The target is a photoactive yellow protein from Bacteroidota, and the sequence used may be a single domain of it. The binding site spans a short helical stretch, a strand and the adjoining loops.

Target sequence: MAKTLNFSEQDAFRVLDDAPEVVLDQADFGIIKMTRKGEVMHYNPYESALAGIAPQDALGKNFFTQIAPCTNNFMVAARFMQEEEPVDETIPYVFTYKMTPTKVTLRLLAPRGEDHVYLLVKKE

Starting design, a 67-residue minibinder: SRLIEMAIEVGDPLTEDIRELLREVEKFGESKLTPKQAKIVESIRLKGERLLGDVELLKMQRDAANQ

Predicted structure:
């Protein structure tokens, strides 16, 4: 019985962490699992279609500097890199893949004490 | 030319060799680039996408302040 992931899930980090990769890959929003420094650990088909980057080509790349440089700032990248407070924030944003502005909603998930983080991306 | 405009906006020095490379990419795409040429084009694209992102965030902040 396959789970349907919800962008607004209350316990999102745990749900994502427990989900098999096939479930992440069926989500109708973008899911990037990465280290706090941005090294991509999982990159689902929804985000792949948005960015035009095959999931396997994203693995091991730095999300903030090599995939989505519009996130390399104090609003996104710095929020993941600091460990002083837990992060679960949903913000409006604009991605600029291929120099094409695209309005999105981002959800940043970085609880205290975890080695990895999630960025969730929903196209508006 | 979008790639050349991008390179000017990021402030990278444009040698004649780089300008010719960017013109070739705009006409023929990236499929025939050497690995070195592909890295140059990628660097320019990433810098442009970052700068455009900064502009778009400023527009959002301006629009929010005007409400």
């Amino acid at each position: 019985m396959a789970k349907t992931l919800n962008f607004s899930e209350q316990d999102a980090f745990r749900v994502l962490d427990d989900a098999p990769e096939v479930v992440l890959d069926q989500a109708d929003f973008g899911i990037i699992k990465m280290t706090r420094k941005g090294e991509v650990m999982h990159y689902n088909p929804y985000e792949s279609a948005l960015a035009g980057i095959a999931p396997q080509d994203a693995l091991g790349k730095n999300f903030f500097t090599q995939i989505a440089p519009c996130t390399n700032n104090f609003m996104v990248a710095a929020r993941f890199m600091q460990e002083e407070e837990p992060v679960d924030e949903t913000i409006p944003y604009v991605f600029t893949y291929k120099m094409t502005p695209t309005k999105v909603t981002l959800r940043l998930l970085a609880p205290r004490g975890e080695d990895h983080v999630y960025l969730l991306v929903k196209k508006e | 030319s979008r790639l050349i405009e991008m390179a000017i906006e990021v402030g990278d020095p444009l040698t004649e060799d780089i300008r010719e490379l960017l013109r070739e990419v705009e006409k023929f795409g990236e499929s025939k680039l050497t690995p070195k040429q592909a890295k140059i084009v990628e660097s320019i694209r990433l810098k442009g996408e970052r700068l455009l992102g900064d502009v778009e965030l400023l527009k959002m902040q301006r629009d929010a302040a005007n409400q």

The site includes target Q66 and P69 in the helical stretch, P92, Y93 and V94 in the strand, and N72, M75 and T96 to P101 in loops. The binder meets it mainly through helix 2, while R2 and M6 of helix 1 reach target M99. Each candidate is made from the parent, the best design so far, and compared with it. All mutations are in the binder. Structures and effects alike come from comparing computed models of the complex, and nothing is measured.

The first candidate carries D12→E, which is predicted to be harmless. Neither acid holds a steady contact with the target from this helix 1 position, so the extra methylene has little to act on. The parent is kept.

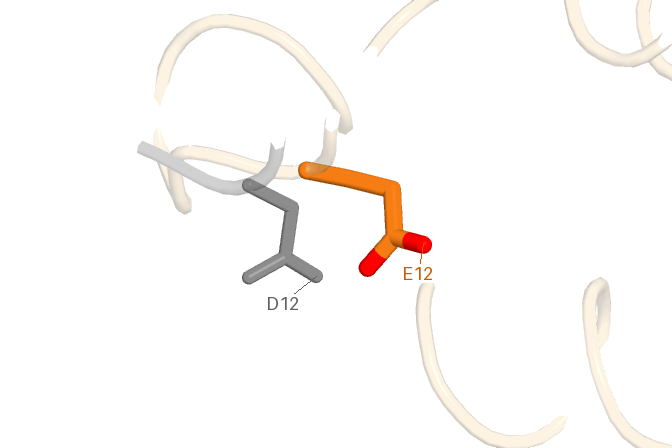
D12→E, with no target residue near enough to draw; close-ups show old side chains in gray, new ones in orange and target residues in blue. Only one of the repeated predictions is pictured each time, with dashes for its possible hydrogen bonds; only those that persist from model to model count as bonds in the text.

With R50→M, L52→P, E56→L and Q61→Y, all in helix 2, the modelled interaction gets far weaker. The binder can no longer be placed reliably. In the parent, R50 hydrogen-bonds to the backbone of target N72, L52 rests against target T96, M99 and P101, and E56 lies over target V94 and P101. Methionine cannot make that bond and proline tends to break helices, though no single cause is isolated.

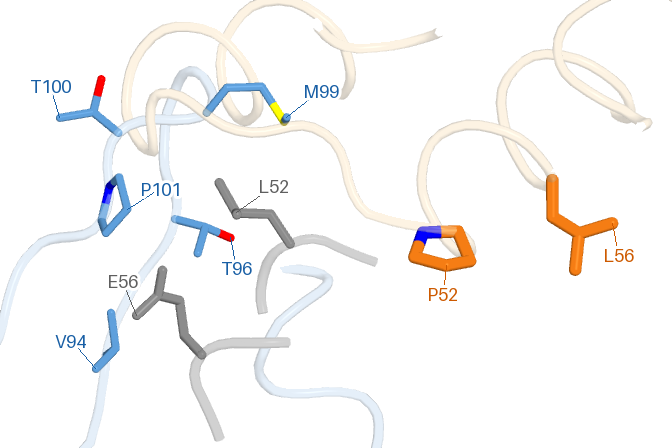
L52→P and E56→L, laid onto the parent's pose, with target V94, T96, M99 and P101.

The combination of M6→K, E49→K, E56→D and Q61→M is predicted to bind far more weakly. Its position on the target is uncertain. The parent's E49 sits against the target's T96 to M99 loop and hydrogen-bonds to the backbone of K98. Lysine cannot accept such a bond, which may matter, as may the charge at position 6 or the shorter acid at 56.

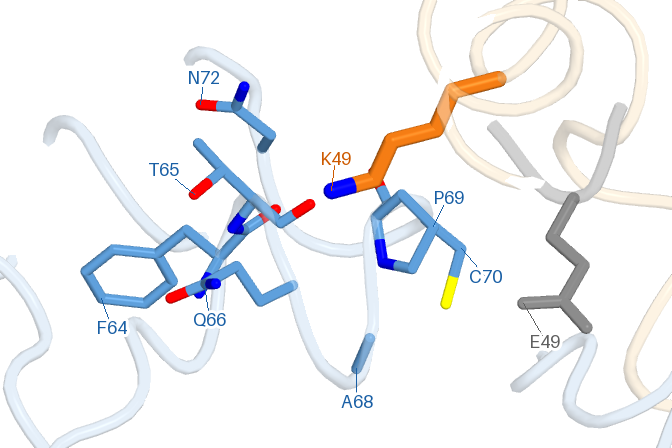
E49→K, laid onto the parent's pose, with target T65, Q66, P69 and N72.

Next come E49→D, L52→R, E56→L and L57→I, together predicted to be very harmful. No dependable binding arrangement emerges. Aspartate keeps the charge of E49 with less reach, arginine brings charge to a largely nonpolar patch, and isoleucine reshapes the side chain that meets target M75 and Y93. Any of the mutations could contribute.

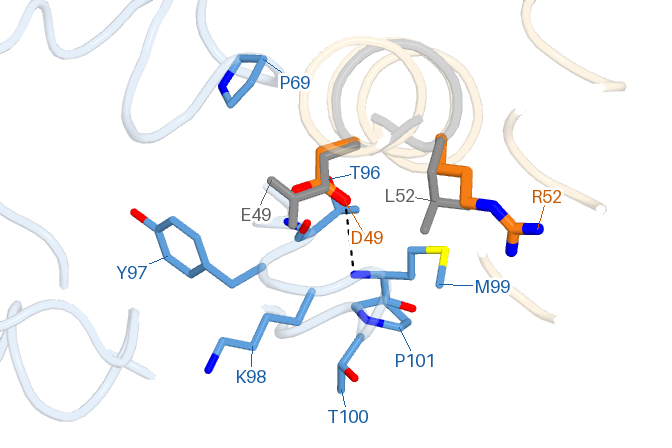
E49→D and L52→R with target P69, T96, K98, M99 and P101.

For M6→I, G48→D, L52→Q and L57→S, the modelled interaction is much weaker. The model does not settle on a placement. Two leucines that cover nonpolar target surface become polar, and an acid replaces the glycine that grazes target M99, so a loss of hydrophobic contact is a plausible reading.

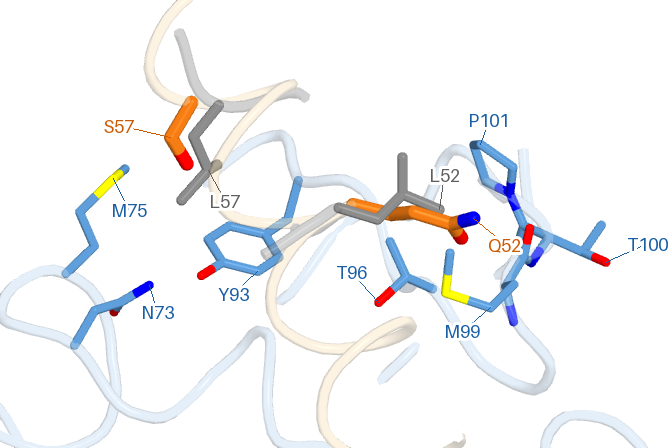
L57→S and L52→Q, laid onto the parent's pose, with target M75, Y93, T96, M99 and P101.

L52→D alone is predicted to be very harmful. Leucine touches target T96, M99 and P101, whereas aspartate keeps only T96. The binder's E49 also loses its packing against target T96 and M99, and its E56 leaves target P101. A short, charged side chain appears poorly suited to this patch, and the disturbance spreads a helical turn in each direction.

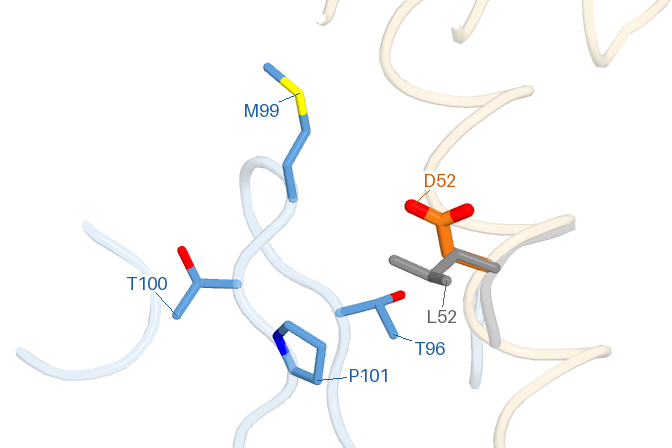
L52→D with target T96, M99, T100 and P101.

A candidate with R2→V, G48→V, E49→L and R50→N is predicted to bind much more weakly. V48 meets target M99, L49 lies against target P69, T96 and M99, and N50 bonds to the backbone of target P69. However, the parent's hydrogen bonds from positions 2, 49 and 50 to the backbones of target M99, K98 and N72 are gone, as is the contact of L52 with target P101. The new contacts apparently do not make up for these losses.

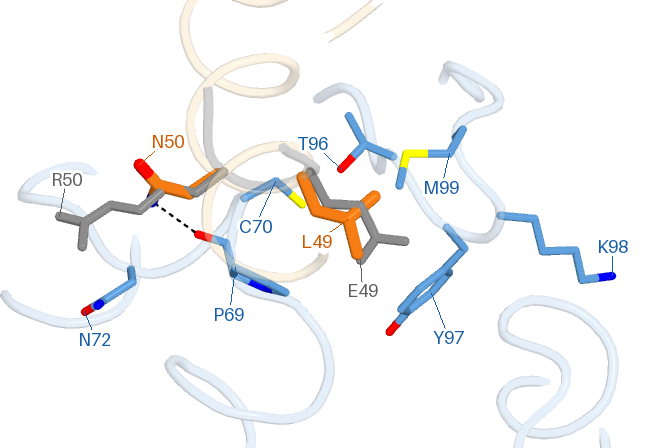
E49→L and R50→N with target P69, N72, T96, K98 and M99.

I4→V leaves the modelled interaction essentially unchanged. Neither residue has a lasting target contact, and trimming a methyl group here in helix 1 seems immaterial. The starting design remains the parent.

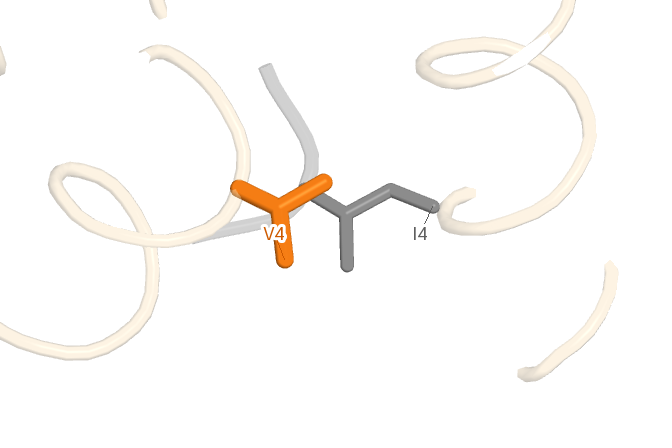
I4→V, with no target residue close enough to draw.

With S31→G, in the loop between the helices, the modelled interaction gets stronger. Neither residue engages the target, but helix 1 now meets it differently. R2 and M6 release target M99, while I18 settles against it and R19 hydrogen-bonds to its backbone. E49 also gains contact with target P69. Glycine permits backbone angles that serine disfavors and may let the helices rearrange, although the contacts do not establish this. The candidate becomes the parent.

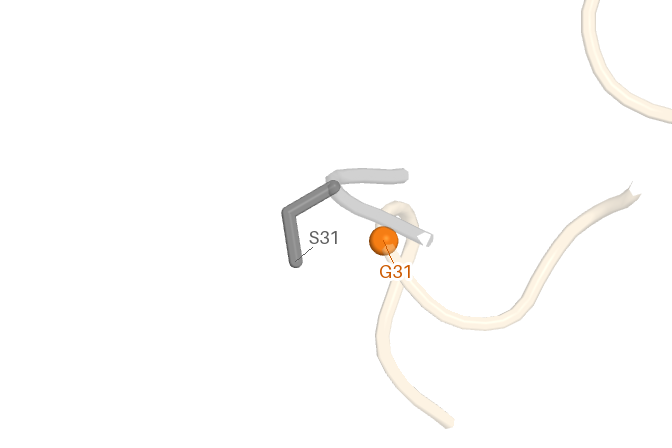
S31→G, with no target residue within drawing range.

The set E49→L, R50→E, L52→E and E56→S is predicted to be very harmful. The complex has no trustworthy arrangement. These mutations remove the side chains that bond to the backbones of target K98 and N72, and put an acid at position 52, where aspartate is also unfavorable. Their separate shares are unknown.

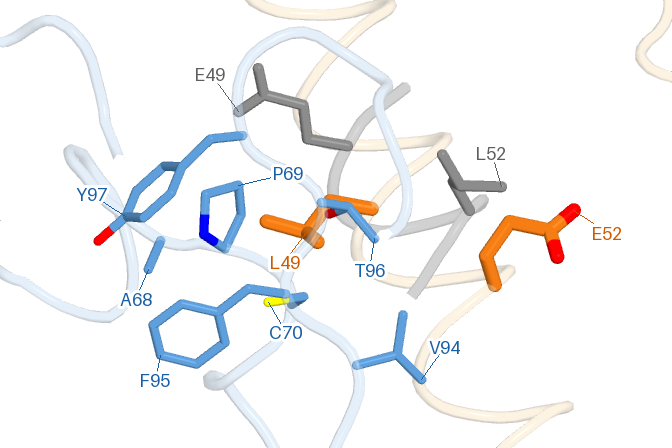
E49→L and L52→E, laid onto the parent's pose, with target P69, V94, T96 and Y97.

The candidate bearing M6→E, D12→E and T15→I in helix 1, with E30→V in the loop, is predicted to bind more tightly. Positions 6, 12 and 30 have no steady target contact before or after, and I15 only brushes target M99, as threonine does. L52 even loses its contact with target P101. The contacts therefore do not explain the gain, and no one mutation can be credited. All four are carried forward in the new parent.

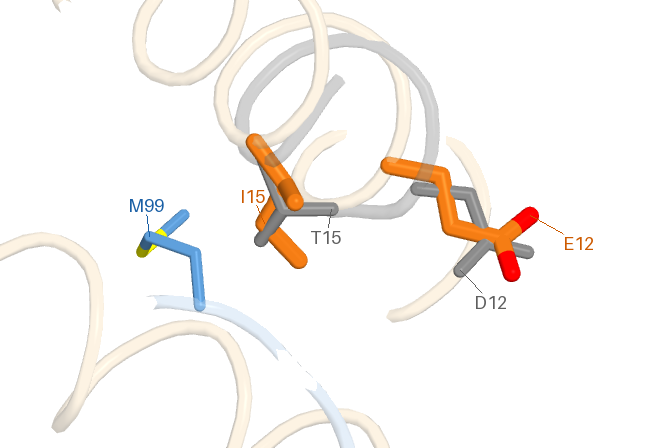
T15→I and D12→E with target M99.

With I15→M, L46→F, G48→F and R50→G, the modelled interaction gets weaker. F46 extends the leucine's contact with target Q66 and P69 to T65 and I67. F48 meets target M99, as do the binder's L22, R23 and R45, while M15 and I18 are off it. G50 gives up the bond to target N72, and E49 leaves target P69. Wider contact is not enough here, perhaps because the arginine is missing.

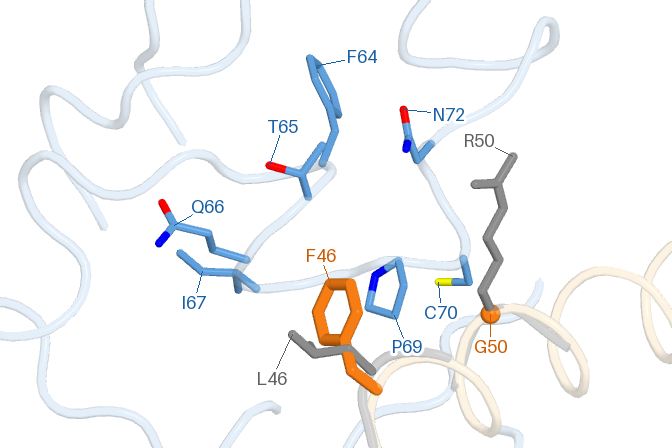
L46→F and R50→G with target T65, Q66, I67, P69 and N72.

R50→I by itself is predicted to be harmful. Isoleucine still touches target P69 but loses both the packing and the backbone hydrogen bond at target N72. E49 loses contact with target Y97, while L52 picks up target T100. Arginine probably suits this position because its aliphatic stem can rest on the proline while its tip donates a hydrogen bond.

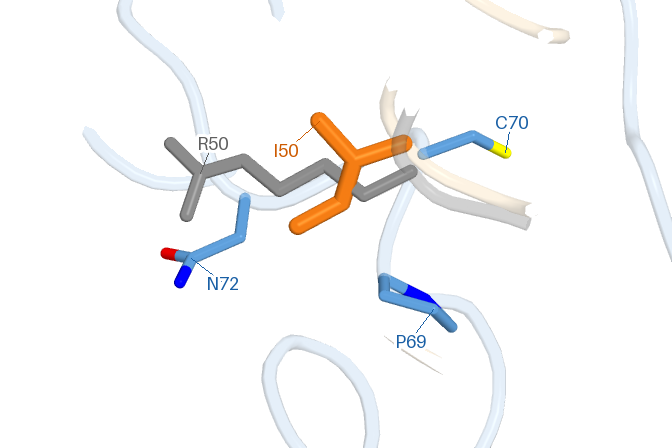
R50→I with target P69, C70 and N72.

Combining I15→T, E49→G, L57→Q and M60→Q makes the modelled interaction far weaker. The binder's location becomes uncertain. Glycine removes the whole side chain that spans target P69 and the T96 to M99 loop, and the glutamines replace nonpolar residues facing target M75, Y93 and P92. Both changes could plausibly loosen helix 2.

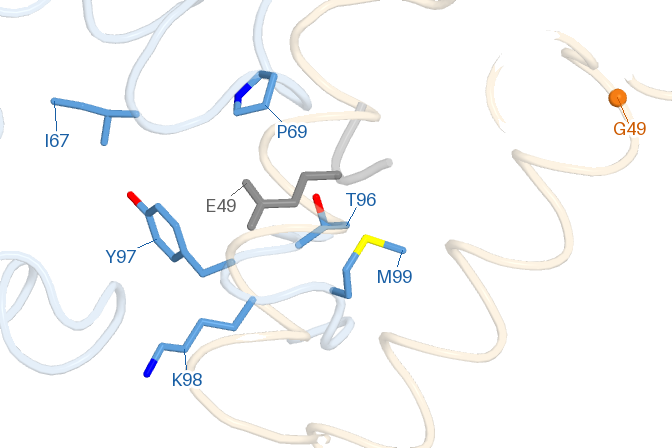
E49→G, laid onto the parent's pose, with target P69, T96, Y97, K98 and M99.

R19→T is predicted to be harmless. Arginine lies against target M99 and bonds to its backbone, whereas threonine only skims it. That helix 1 bond thus seems dispensable. With no gain, the parent is retained.

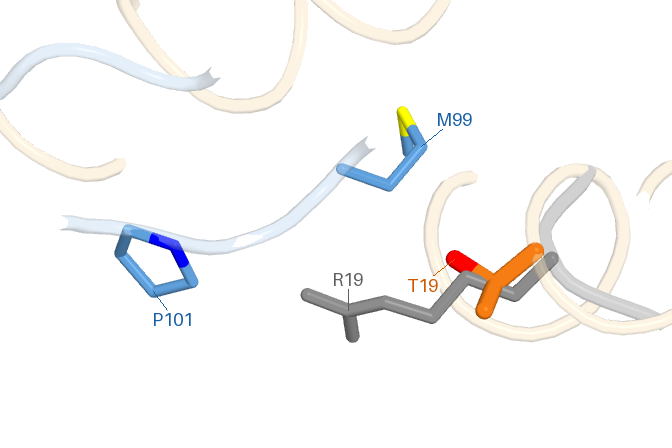
R19→T with target M99 and P101.

R19→K likewise makes little difference to predicted binding. Lysine keeps the contact with target M99 without the hydrogen bond, and E49 loses its packing on target T96. Position 19 appears tolerant, and the parent again stands.

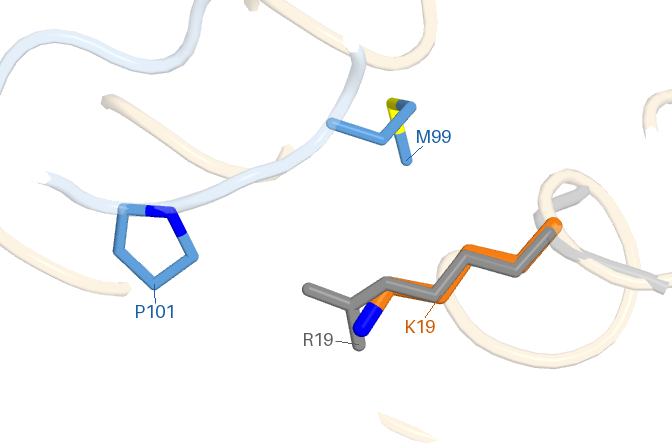
R19→K with target M99 and P101.

With I18→L, R19→Y, L46→G and E56→D, the design is predicted to bind far more weakly. No reliable docked structure results. Glycine strips away the side chain covering target Q66 and P69 and may destabilize helix 2, while aspartate has less reach toward target V94 and P101. The two mutations beside target M99 cannot be ruled out either.

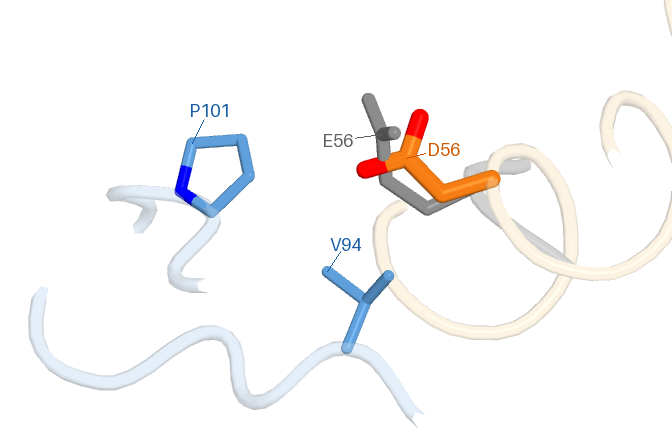
E56→D with target V94 and P101.

The single mutation E49→R is predicted to be very harmful. Arginine keeps the contacts with target P69, T96 and M99, and the bond from its own backbone to T96. It adds a bond to the backbone of target I67, and L52 gains target T100. It loses target Y97 and the bond to the K98 backbone, however. The loop probably calls for a hydrogen-bond acceptor here, which glutamate supplies and arginine cannot.

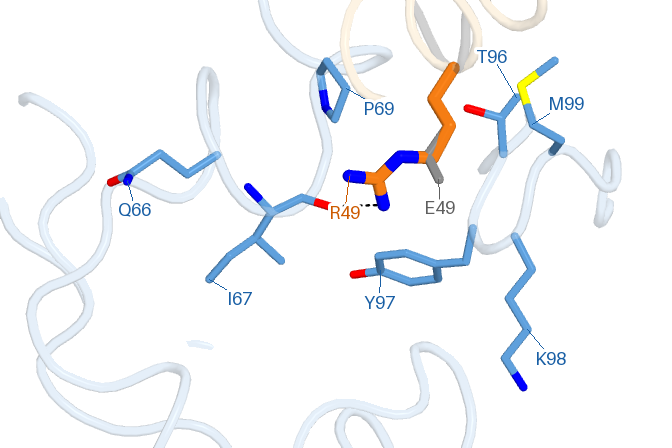
E49→R with target I67, P69, T96, Y97, K98 and M99.

For R19→M, L46→M, G48→T and L57→M, the modelled interaction gets much weaker. The methionines keep the packing partners of the residues they replace, and M57 adds target V94. T48 and R45 meet target M99, and L52 regains target P101. Lost are the position 19 hydrogen bond, the contact of I18 with target M99 and that of E49 with target T96. These shifts do not clearly account for so large an effect, though crowding at position 48 is one possibility.

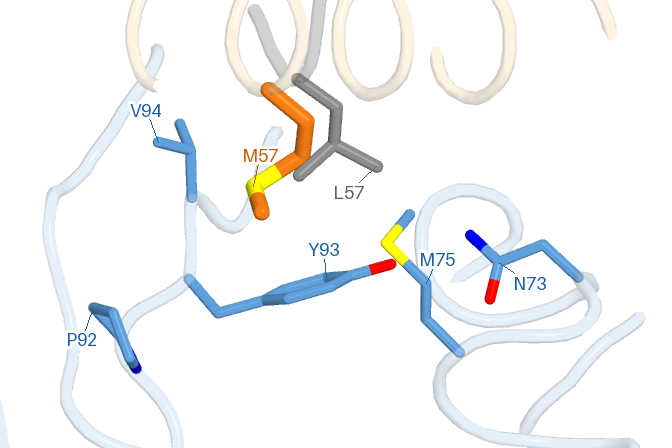
L57→M with target M75, P92, Y93 and V94.

The best design overall carries M6→E, D12→E, T15→I, E30→V and S31→G. It is predicted to bind far more tightly than the starting design, and its interface is modelled with confidence.

Final design: SRLIEEAIEVGEPLIEDIRELLREVEKFGVGKLTPKQAKIVESIRLKGERLLGDVELLKMQRDAANQ

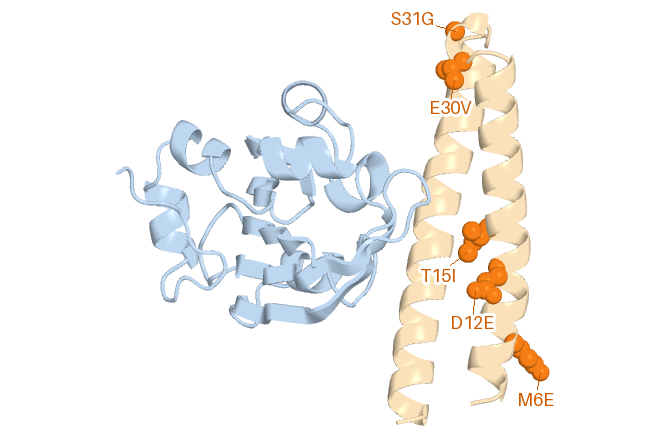
The final complex, with the target in pale blue, the binder in pale orange and side chains that differ from the start as orange spheres.

For this target, the predictions favor an intact helix 2 carrying the interface. Single mutations support three positions: a glutamate at 49 to bond to the backbone of target K98, an arginine at 50 to lie across target P69 and bond to N72, and a nonpolar leucine at 52 against target T96 and M99. They disfavor arginine at 49, isoleucine at 50 and aspartate at 52.

Weaker evidence, from combined mutations only, favors keeping L46 on target Q66 and P69, G48 beside target M99, E56 over target V94 and P101, L57 on target M75 and Y93, and M60 on target P92. In helix 1, I18 and R19 flank target M99, and position 19 also accepts lysine or threonine. The predicted gains come from glycine at 31 and a joint change in helix 1 and the loop, at positions with little or no target contact. Those regions look the most promising to vary, whereas every candidate that alters the contact face of helix 2 is predicted to bind more weakly, even when it adds new contacts.